# Shaping a minibinder against bacterial thiamine-phosphate synthase

The target is a bacterial thiamine-phosphate synthase, an enzyme of vitamin B1 biosynthesis.

Target sequence: MWDLQQTCRLYAVTDRKLMGDLHFYDAIEEALQGGITMLQLREKHLSEAEYIHVAKQVHELTKRYGVPLIVNDLPQVALVSGAEGVHVGQSDAEIEDARALLGEGKIIGATAHNLEEALAAEAAGADYLGVGAAFGSTTKLDARPIDREEYRRICDAVSIPVVAIGGITADNMEELYGRGLSGVAVIGGIFGTSDVKGAAAHMRSLAEPLAMDLV

Its site is mostly helical and has three parts: a largely polar stretch from Ser47 to Lys56, a middle patch of Gln76, Leu79 and Val80, and a helix end running from Ala100 to Gly103. The binder, 91 residues long, faces it with two helices.

Starting binder: HHHHKDRGDDKDEEREEFKEPLREFIVKLMDIVLELMLKLEKALKKDDEDEEGGKGGKDDHKSKGSKELIRLKPFLSIIYKFLLELIKRLR

In silico complex, binder last:
């Protein structure tokens, strides 16, 4: 059984384009050595068989470090690979279908963008929420950043852990303190660096205060 | 609080005791099918990458073997999808 409040603290998310092929598994192990607390495997262009194969290989690494592996999007990949969970979109059907396939012992995360979606995802059976985007960027991927008070409202209203995602860096993470967040999800701030282990360790130390004022 | 005495509960427990081993078996079958699909992909790549000095007629037999292996991919995919559907019905 996972203590998701703690497990969500530093949630690394893979990106194949950023990480490439040659050092993909080495980068994951460096992130684990650095102290990430949860890992999402995210693949967009693999066949389902290839995705499951990669998930099995990644899972061997995460098991050695006692870190849960979350598969993005496809609960059947989590099922066959033995991963600890899946992250799905915001729809009640996606959450319910993932639970039906995976059972009670698996972690189901869901995306939410506001309080209404957060409450619906919790009611549908999500175990944690990914809420974004925390910070804007200059690309088409820029949704408006979520109002900082909306993070507080969501965290006050749900009983499950909330993880912020989107544009989080070592330079801006402090702006998320005091909101009731359990953790942060990071892609480039870990896997986009020349020193993945060092970046993970630095981000881990910066993420710990997220939980310090939960009274 | 209600005491639970329904005979339906006893039959439900027996069904769950059967379903769990069956689900595990189906997941193992899905894993085997996926491993076969990956091995088939590797075998087809190896045949394509084989190089020989000179072009003898014996290489034609390797091409025929590759065509037979290519036909197996749709069957393995169908089996996998069937197993996935079956496991969904055991919920």
């Amino acid at each position: 059984m996972w203590d998701l409040q703690q497990t969500c603290r530093l949630y690394a998310v893979t990106d194949r384009k950023l990480m490439g092929d040659l050092h993909f598994y080495d980068a994951i192990e460096e992130a684990l050595q650095g102290g990430i607390t949860m890992l999402q495997l995210r693949e967009k262009h693999l066949s389902e068989a290839e995705y499951i194969h990669v998930a099995k290989q990644v899972h061997e690494l995460t098991k050695r470090y006692g870190v849960p592996l979350i598969v993005n999007d496809l609960p059947q990949v989590a099922l066959v690979s033995g991963a600890e969970g899946v992250h799905v979109g915001q729809s009640d059907a996606e959450i319910e279908d993932a639970r039906a396939l995976l059972g009670e012992g698996k972690i189901i995360g869901a995306t939410a963008h506001n309080l209404e979606e957060a409450l619906a995802a919790e009611a549908a059976g999500a175990d944690y929420l990914g809420v974004g985007a925390a910070f804007g960027s200059t690309t088409k991927l820029d949704a408006r950043p979520i109002d900082r008070e909306e993070y507080r409202r969501i965290c006050d209203a749900v009983s499950i852990p909330v993880v912020a995602i989107g544009g989080i860096t070592a330079d801006n993470m402090e702006e998320l303190y005091g909101r009731g967040l359990s953790g942060v999800a990071v892609i480039g701030g870990i896997f986009g660096t020349s020193d993945v282990k060092g970046a993970a360790a630095h981000m881990r130390s910066l993420a710990e205060p997220l939980a310090m004022d939960l009274v | 609080h209600h005491h639970h005495k329904d005979r339906g509960d006893d039959k439900d427990e027996e069904r769950e005791e059967f379903k769990e081993p069956l689900r595990e078996f189906i997941v193992k079958l899905m894993d085997i099918v996926l491993e076969l699909m990956l091995k088939l992909e590797k075998a087809l790549k190896k045949d394509d990458e084989d190089e020989e000095g000179g072009k003898g007629g014996k290489d034609d037999h390797k091409s025929k073997g590759s065509k037979e292996l290519i036909r197996l991919k749709p069957f393995l995919s169908i089996i996998y999808k069937f197993l996935l559907e079956l496991i969904k019905r055991l919920r």

Each trial makes substitutions in the template, meaning the best design so far, and is compared with it. Every structure and every effect on binding described here comes from computation, not from experiment.

## The second helix and the outskirts

Q: What happens when the binder's isoleucine 87, in the second helix, is changed to threonine?

A: Predicted affinity holds steady, and the template stays. Ile87 rests against target Leu79, whereas the smaller, more polar Thr87 only grazes target Leu79 and Leu101. Binder Lys88 and Arg91 gain contacts with target Leu101 and Gly103, respectively, which may offset the loss.

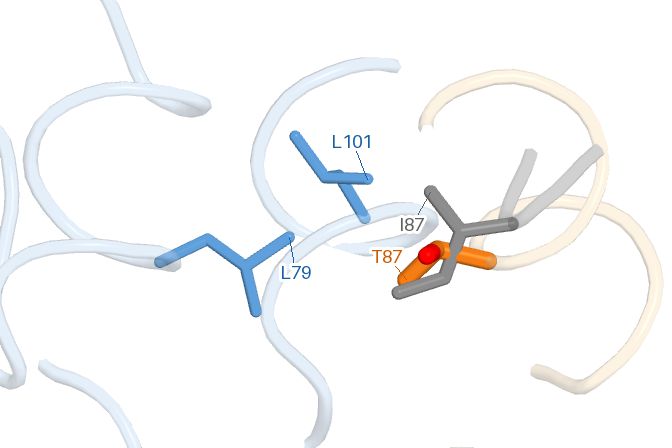
Isoleucine 87 to threonine beside target Leu79 and Leu101, with the old side chain gray, the new one orange and target residues blue. Each close-up shows one of several predicted models, with close polar atoms joined by dashes; some don't hold up in repeat predictions, and the text doesn't count them.

Q: What about aspartate 6 to glutamate, in a loop, with aspartate 48 to lysine, in the first helix?

A: The pair is predicted to be harmless, and the template is unchanged. Neither binder position keeps contact with the target before or after, which probably explains why even a charge reversal passes unnoticed.

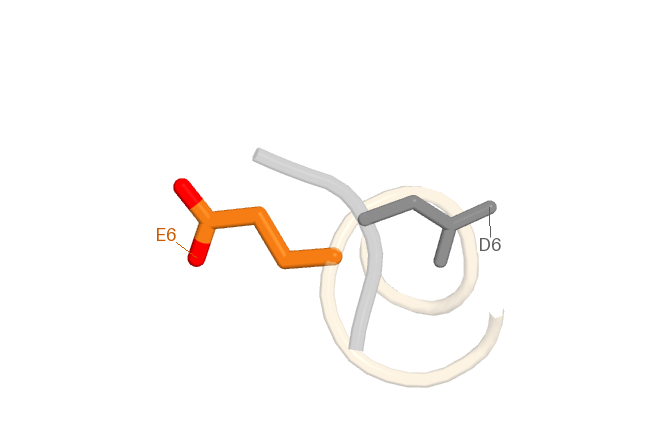
Aspartate 6 to glutamate, with no target residue near enough to draw.

Q: How does the binder fare with lysine 45 to arginine and tyrosine 80 to phenylalanine, one on each helix?

A: Computed binding goes up, and both substitutions enter the template. Lys45 had no lasting contact, but Arg45 forms a salt bridge with target Glu50. Without its hydroxyl, the ring at binder position 80 gives up a hydrogen bond and packing with target Glu48 and settles against the nonpolar target Val80.

Elsewhere, binder Lys88 reaches target Leu101, Arg91 shifts from target Ala100 to Leu102 and Gly103, and Glu35 loses its salt bridge to target Lys56. The new charge pair and the nonpolar packing could both help, but their shares cannot be separated.

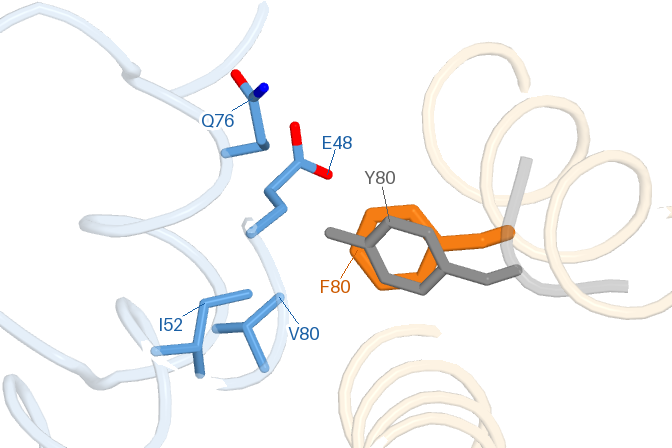
Tyrosine 80 to phenylalanine among target Glu48, Ile52, Gln76 and Val80.

Q: Suppose glycine 53 goes to serine and isoleucine 87 to valine?

A: Predicted affinity falls, so neither is kept. Binder position 53 stays clear of the target. Ile87 spans target Leu79 and Leu101 in this template, while Val87, one carbon shorter, reaches only Leu101. Binder Arg91 also trades packing on target Leu102 for Ala100. The contacts point toward the valine, though this trial cannot isolate it.

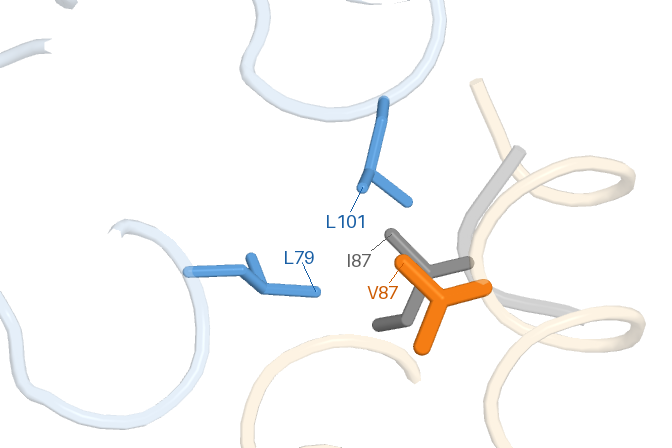
Isoleucine 87 to valine beside target Leu79 and Leu101.

## The first helix and the binder's tip

Q: What follows from valine 27 to tryptophan with methionine 37 to phenylalanine, both in the first helix?

A: Computed binding is about level, and the template stands. Trp27 covers target Val80 as well as the Leu79 that valine touched, and Phe37 leans on target Ala49, which methionine only brushed. Binder Lys88 and Arg91 gain contacts with target Ala100. However, binder Met30 loses target Leu79, and Leu84 and Ile87 lose target Leu101. The larger rings seem to redistribute packing without improving it.

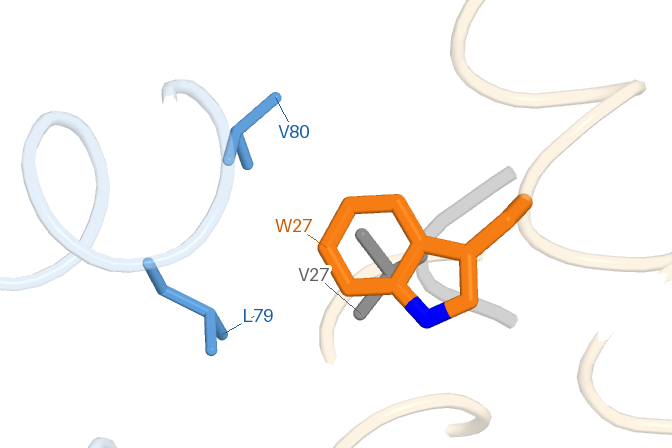
Valine 27 to tryptophan next to target Leu79 and Val80.

Q: And aspartate 31 to isoleucine, combined with arginine 91 to tryptophan at the binder's tip?

A: Predicted affinity falls sharply, and no reliable bound arrangement emerges. In the template, which is retained, Asp31 forms a salt bridge with target Lys56, and Arg91 hydrogen-bonds to the backbone of target Leu101 and Leu102. Isoleucine cannot pair with a charge, and tryptophan lacks arginine's flexible reach, so either substitution could be responsible.

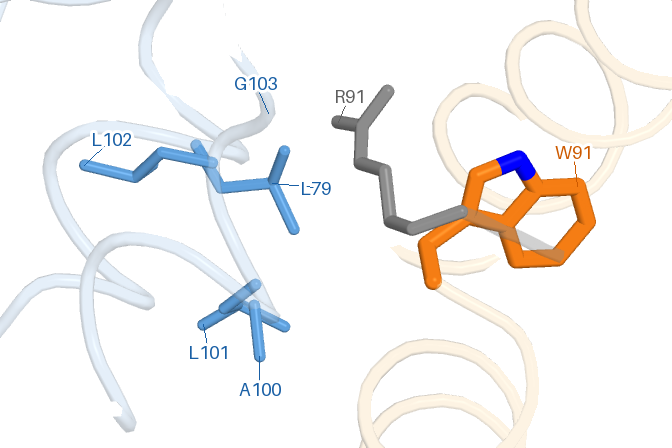
Arginine 91 to tryptophan near target Leu79 and Ala100 through Gly103.

## Around the target's Ser47 and Glu50

Q: What comes of glutamate 41 to arginine with arginine 45 to tyrosine?

A: The variant is far inferior by the score and is set aside, with its placement on the target uncertain. Binder Glu41 hydrogen-bonds to target Ser47 but lies near the like-charged target Glu50. An arginine there might seem to resolve that repulsion, yet the pair removes both the carboxylate that meets Ser47 and the Arg45 salt bridge to Glu50.

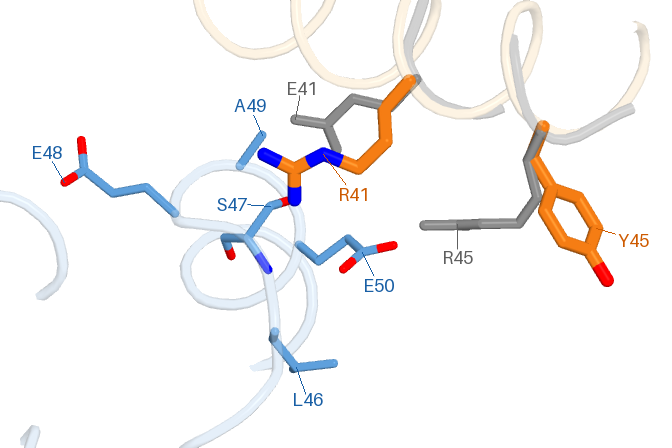
Glutamate 41 to arginine and arginine 45 to tyrosine, laid onto the template's pose near target Ser47, Ala49 and Glu50.

Q: What does glutamate 41 to tyrosine do alone?

A: It is expected to reduce affinity greatly and is dropped. The model finds no convincing complex, even with binder Arg45 intact. Glu41's hydrogen bond to target Ser47, or its fit in that spot, apparently matters more than any repulsion from target Glu50.

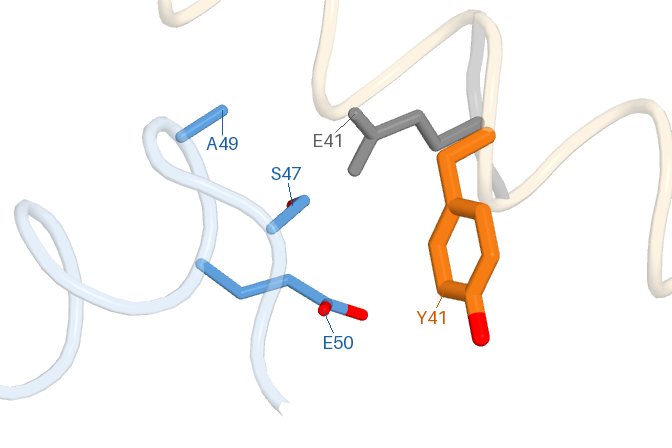
Glutamate 41 to tyrosine near target Ser47, Ala49 and Glu50.

Q: How does arginine 45 to leucine work out with isoleucine 87 to proline?

A: Computed binding goes down steeply, leaving no trustworthy pose, and the template stays. Leucine cannot form the salt bridge with target Glu50. Proline replaces a side chain that touches target Leu79 and Leu101, and it tends to break helices. Both ends of the interface may suffer.

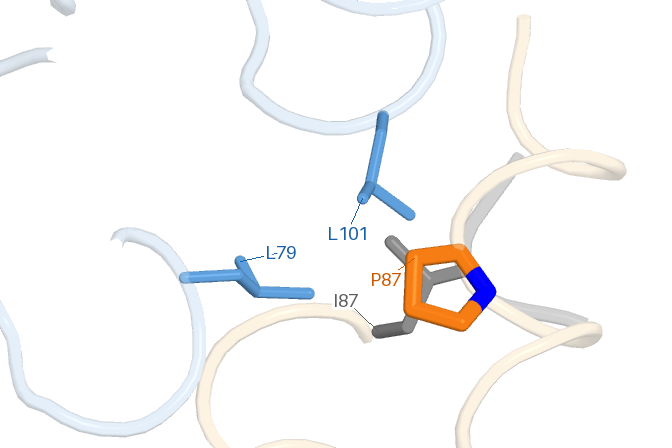
Isoleucine 87 to proline beside target Leu79 and Leu101.

Q: What is the effect of histidine 1 to serine with leucine 38 to tyrosine?

A: Predicted affinity barely moves, and neither is adopted. Binder position 1 has no steady contact either way. Tyr38 lies against target Ala49, Glu50 and His53, just as leucine does, suggesting room for a ring. Binder Glu35 regains its salt bridge to target Lys56, while Arg91 loses packing on target Leu102.

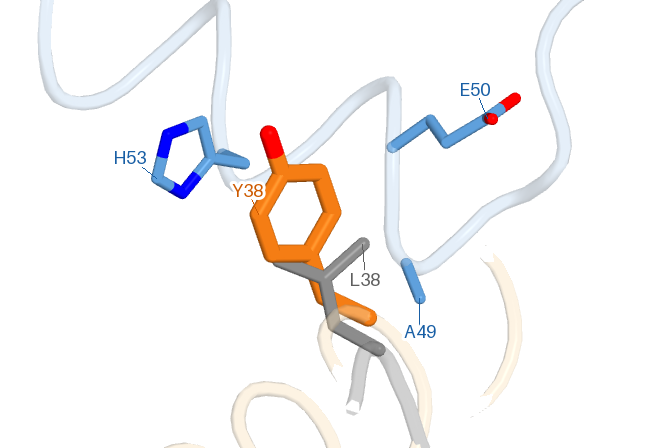
Leucine 38 to tyrosine against target Ala49, Glu50 and His53.

## The target's leucines and helix end

Q: What happens with arginine 91 to glutamine?

A: This is predicted to be harmful and is not kept. Arg91 hydrogen-bonds to the backbone of target Leu101 and Leu102 and lies against Leu102 and Gly103. Gln91 keeps only the bond to Leu101 and packs on target Ala100. The end of a helix exposes backbone carbonyls, which probably suit a long, positive hydrogen-bond donor better than a shorter, neutral one.

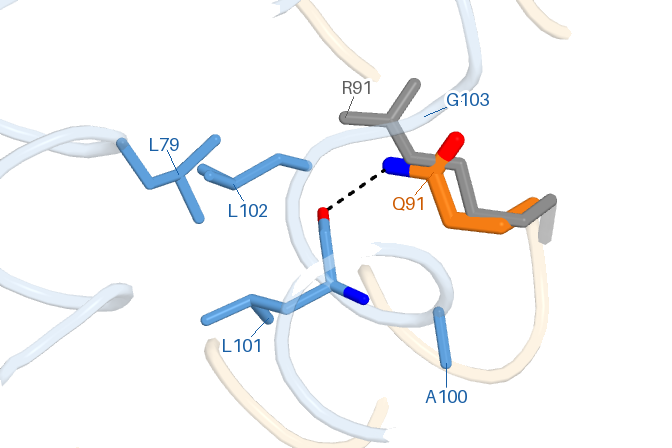
Arginine 91 to glutamine near target Ala100, Leu101, Leu102 and Gly103.

Q: And arginine 91 to histidine?

A: Predicted affinity falls here too, so arginine remains. His91 touches target Ala100 but makes neither backbone hydrogen bond. Binder Arg23 picks up a bond to the backbone of target Leu101, apparently without making up the difference.

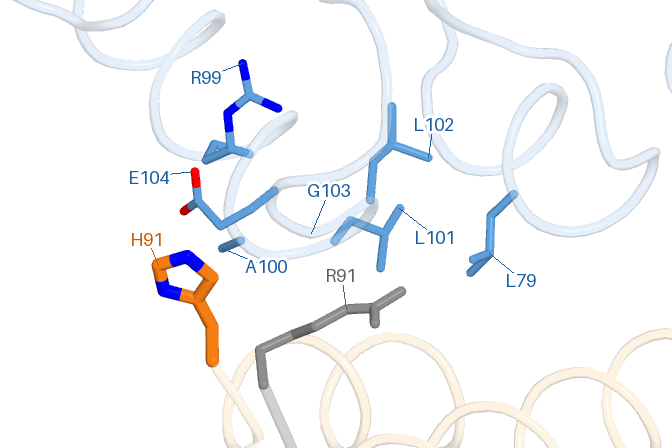
Arginine 91 to histidine near target Arg99 through Glu104.

Q: What does valine 27 to arginine bring?

A: Computed binding goes down drastically, no dependable complex is found, and the template is kept. Val27 sits on the nonpolar target Leu79. Since the design carrying tryptophan here held its ground, the likelier problem is a charge against that surface rather than size.

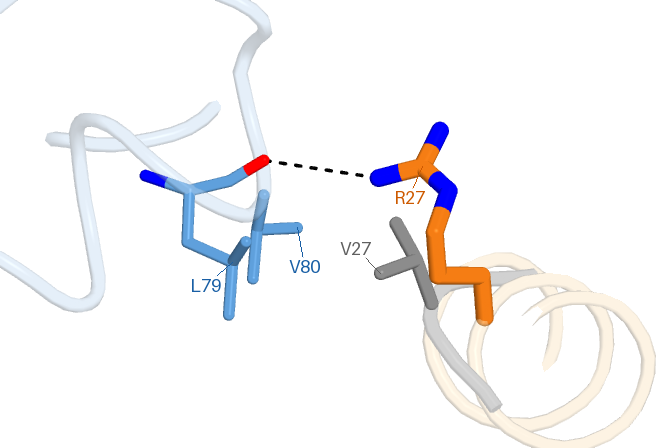
Valine 27 to arginine next to target Leu79 and Val80.

Q: What if lysine 88 to phenylalanine accompanies arginine 91 to glutamine?

A: The pair is inferior by the score and is discarded. Phe88 spreads over target Asp97, Ala100 and Leu101, where lysine touched only Leu101. Binder Arg23 bonds to the backbone of target Leu101 and Leu102, and Glu35 pairs with target Lys56. Gln91, though, merely touches target Ala100. Glutamine alone also lowered predicted affinity, so the added contacts seem unable to replace Arg91.

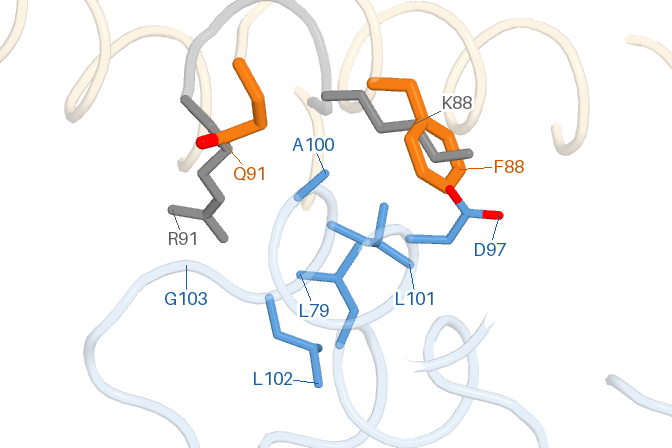
Lysine 88 to phenylalanine and arginine 91 to glutamine near target Asp97 and Ala100 through Gly103.

Q: How does isoleucine 87 to valine do by itself?

A: It is expected to reduce affinity, so isoleucine stays. Val87 again loses target Leu79, while binder Lys88 and Arg91 lose their packing on target Leu101, Leu102 and Gly103. Valine therefore suffices for a decline, without Ser53. The similarly sized threonine was tolerated in the starting design, where Ile87 did not yet span both leucines, so the need for length may depend on the template.

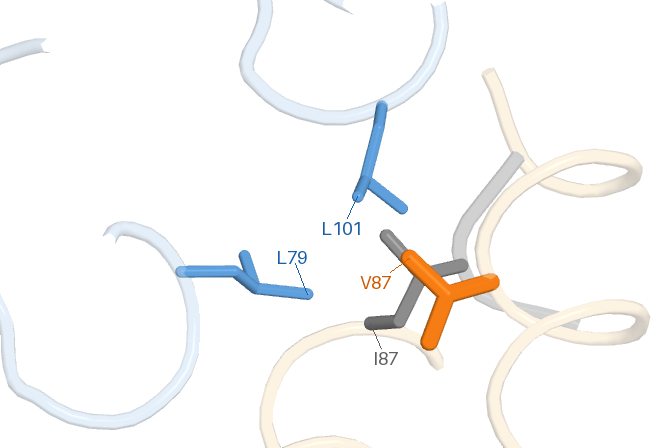
Isoleucine 87 to valine, on its own, beside target Leu79 and Leu101.

Q: What results from arginine 45 to tryptophan with lysine 88 to glutamate?

A: The combination is predicted to be very harmful, with no credible pose, and is rejected. Trp45 cannot form the salt bridge with target Glu50. Glu88 replaces a lysine resting on target Leu101 and may bring a negative charge near target Asp97. Either could account for the fall.

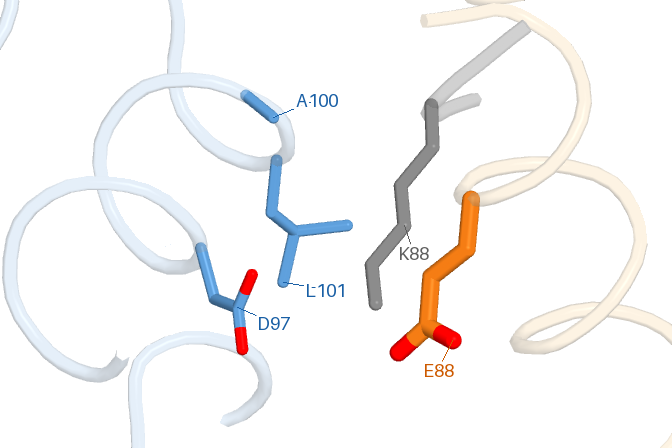
Lysine 88 to glutamate near target Asp97, Ala100 and Leu101.

## Facing the target's Ala49

Q: What happens when leucine 38 goes to glutamate?

A: Predicted affinity falls a long way, the binder's placement becomes uncertain, and the template stands. Leu38 covers target Ala49, Glu50 and His53, as the tolerated tyrosine did. Glutamate probably offers too little nonpolar surface and is repelled by Glu50.

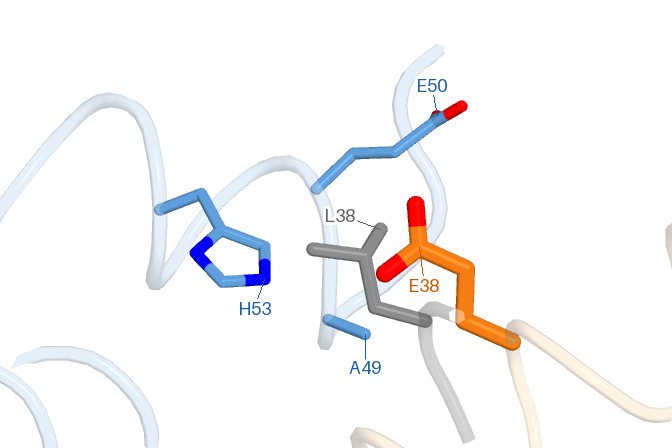
Leucine 38 to glutamate near target Ala49, Glu50 and His53.

Q: And leucine 34 to alanine?

A: This is expected to enhance affinity greatly, and it joins the template. Leu34 touches target Ala49 and Ile52, while Ala34 touches only Ile52. Nearby, binder Asp31 now packs on target Val80, and Glu35 regains its salt bridge with target Lys56. That bridge also returned in variants that did not improve, so it is unlikely to be the whole explanation. A plausible reading is that leucine crowds the interface and alanine lets the helix sit better.

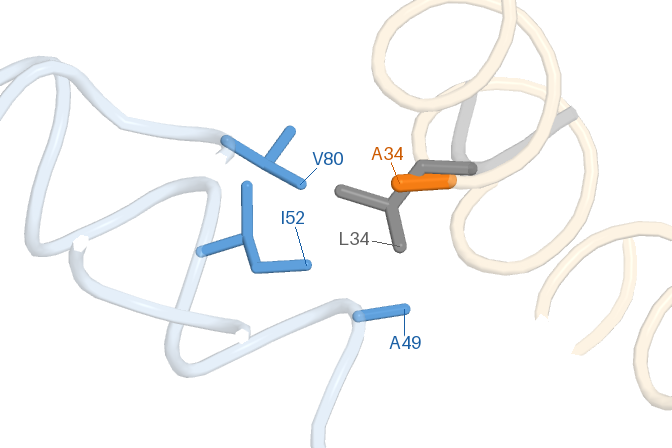
Leucine 34 to alanine among target Ala49, Ile52 and Val80.

## What the target wants

The best design carries lysine 45 to arginine, tyrosine 80 to phenylalanine and leucine 34 to alanine. Its modelled interface is confident, and it is far superior to the start by the score.

Final binder: HHHHKDRGDDKDEEREEFKEPLREFIVKLMDIVAELMLKLEKALRKDDEDEEGGKGGKDDHKSKGSKELIRLKPFLSIIFKFLLELIKRLR

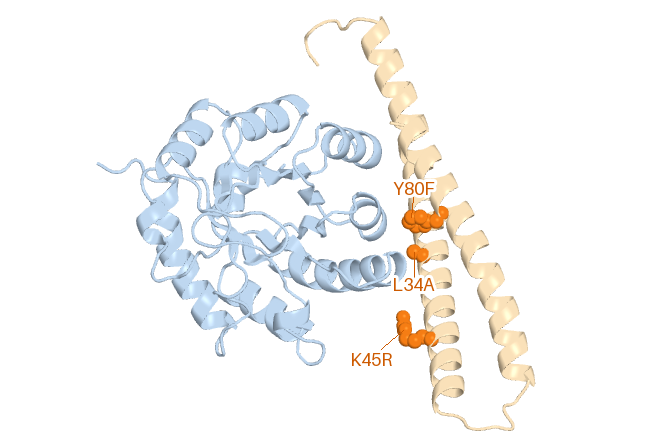
The whole final complex, with the target pale blue, the binder pale orange and side chains that differ from the start as orange spheres.

The predictions favor a nonpolar center. Binder Val27, Met30, Phe80, Leu84 and Ile87 cover target Ile52, Gln76, Leu79, Val80 and Leu101. Binder position 34 does better with a small side chain, position 87 with isoleucine's full reach, and position 38 with an uncharged residue such as leucine or tyrosine.

Around that center, they favor specific polar partners: binder Asp31 and Glu35 for target Lys56, Glu41 for target Ser47, and Arg91 for the backbone of target Leu101 and Leu102. Binder Arg45 pairs with target Glu50, although it was never tested alone.

They disfavor arginine at binder position 27, glutamate at 38, tyrosine at 41, valine at 87, and glutamine or histidine at 91. Added bulk brings no predicted gain in these trials, while trimming one side chain at the interface brings a large one.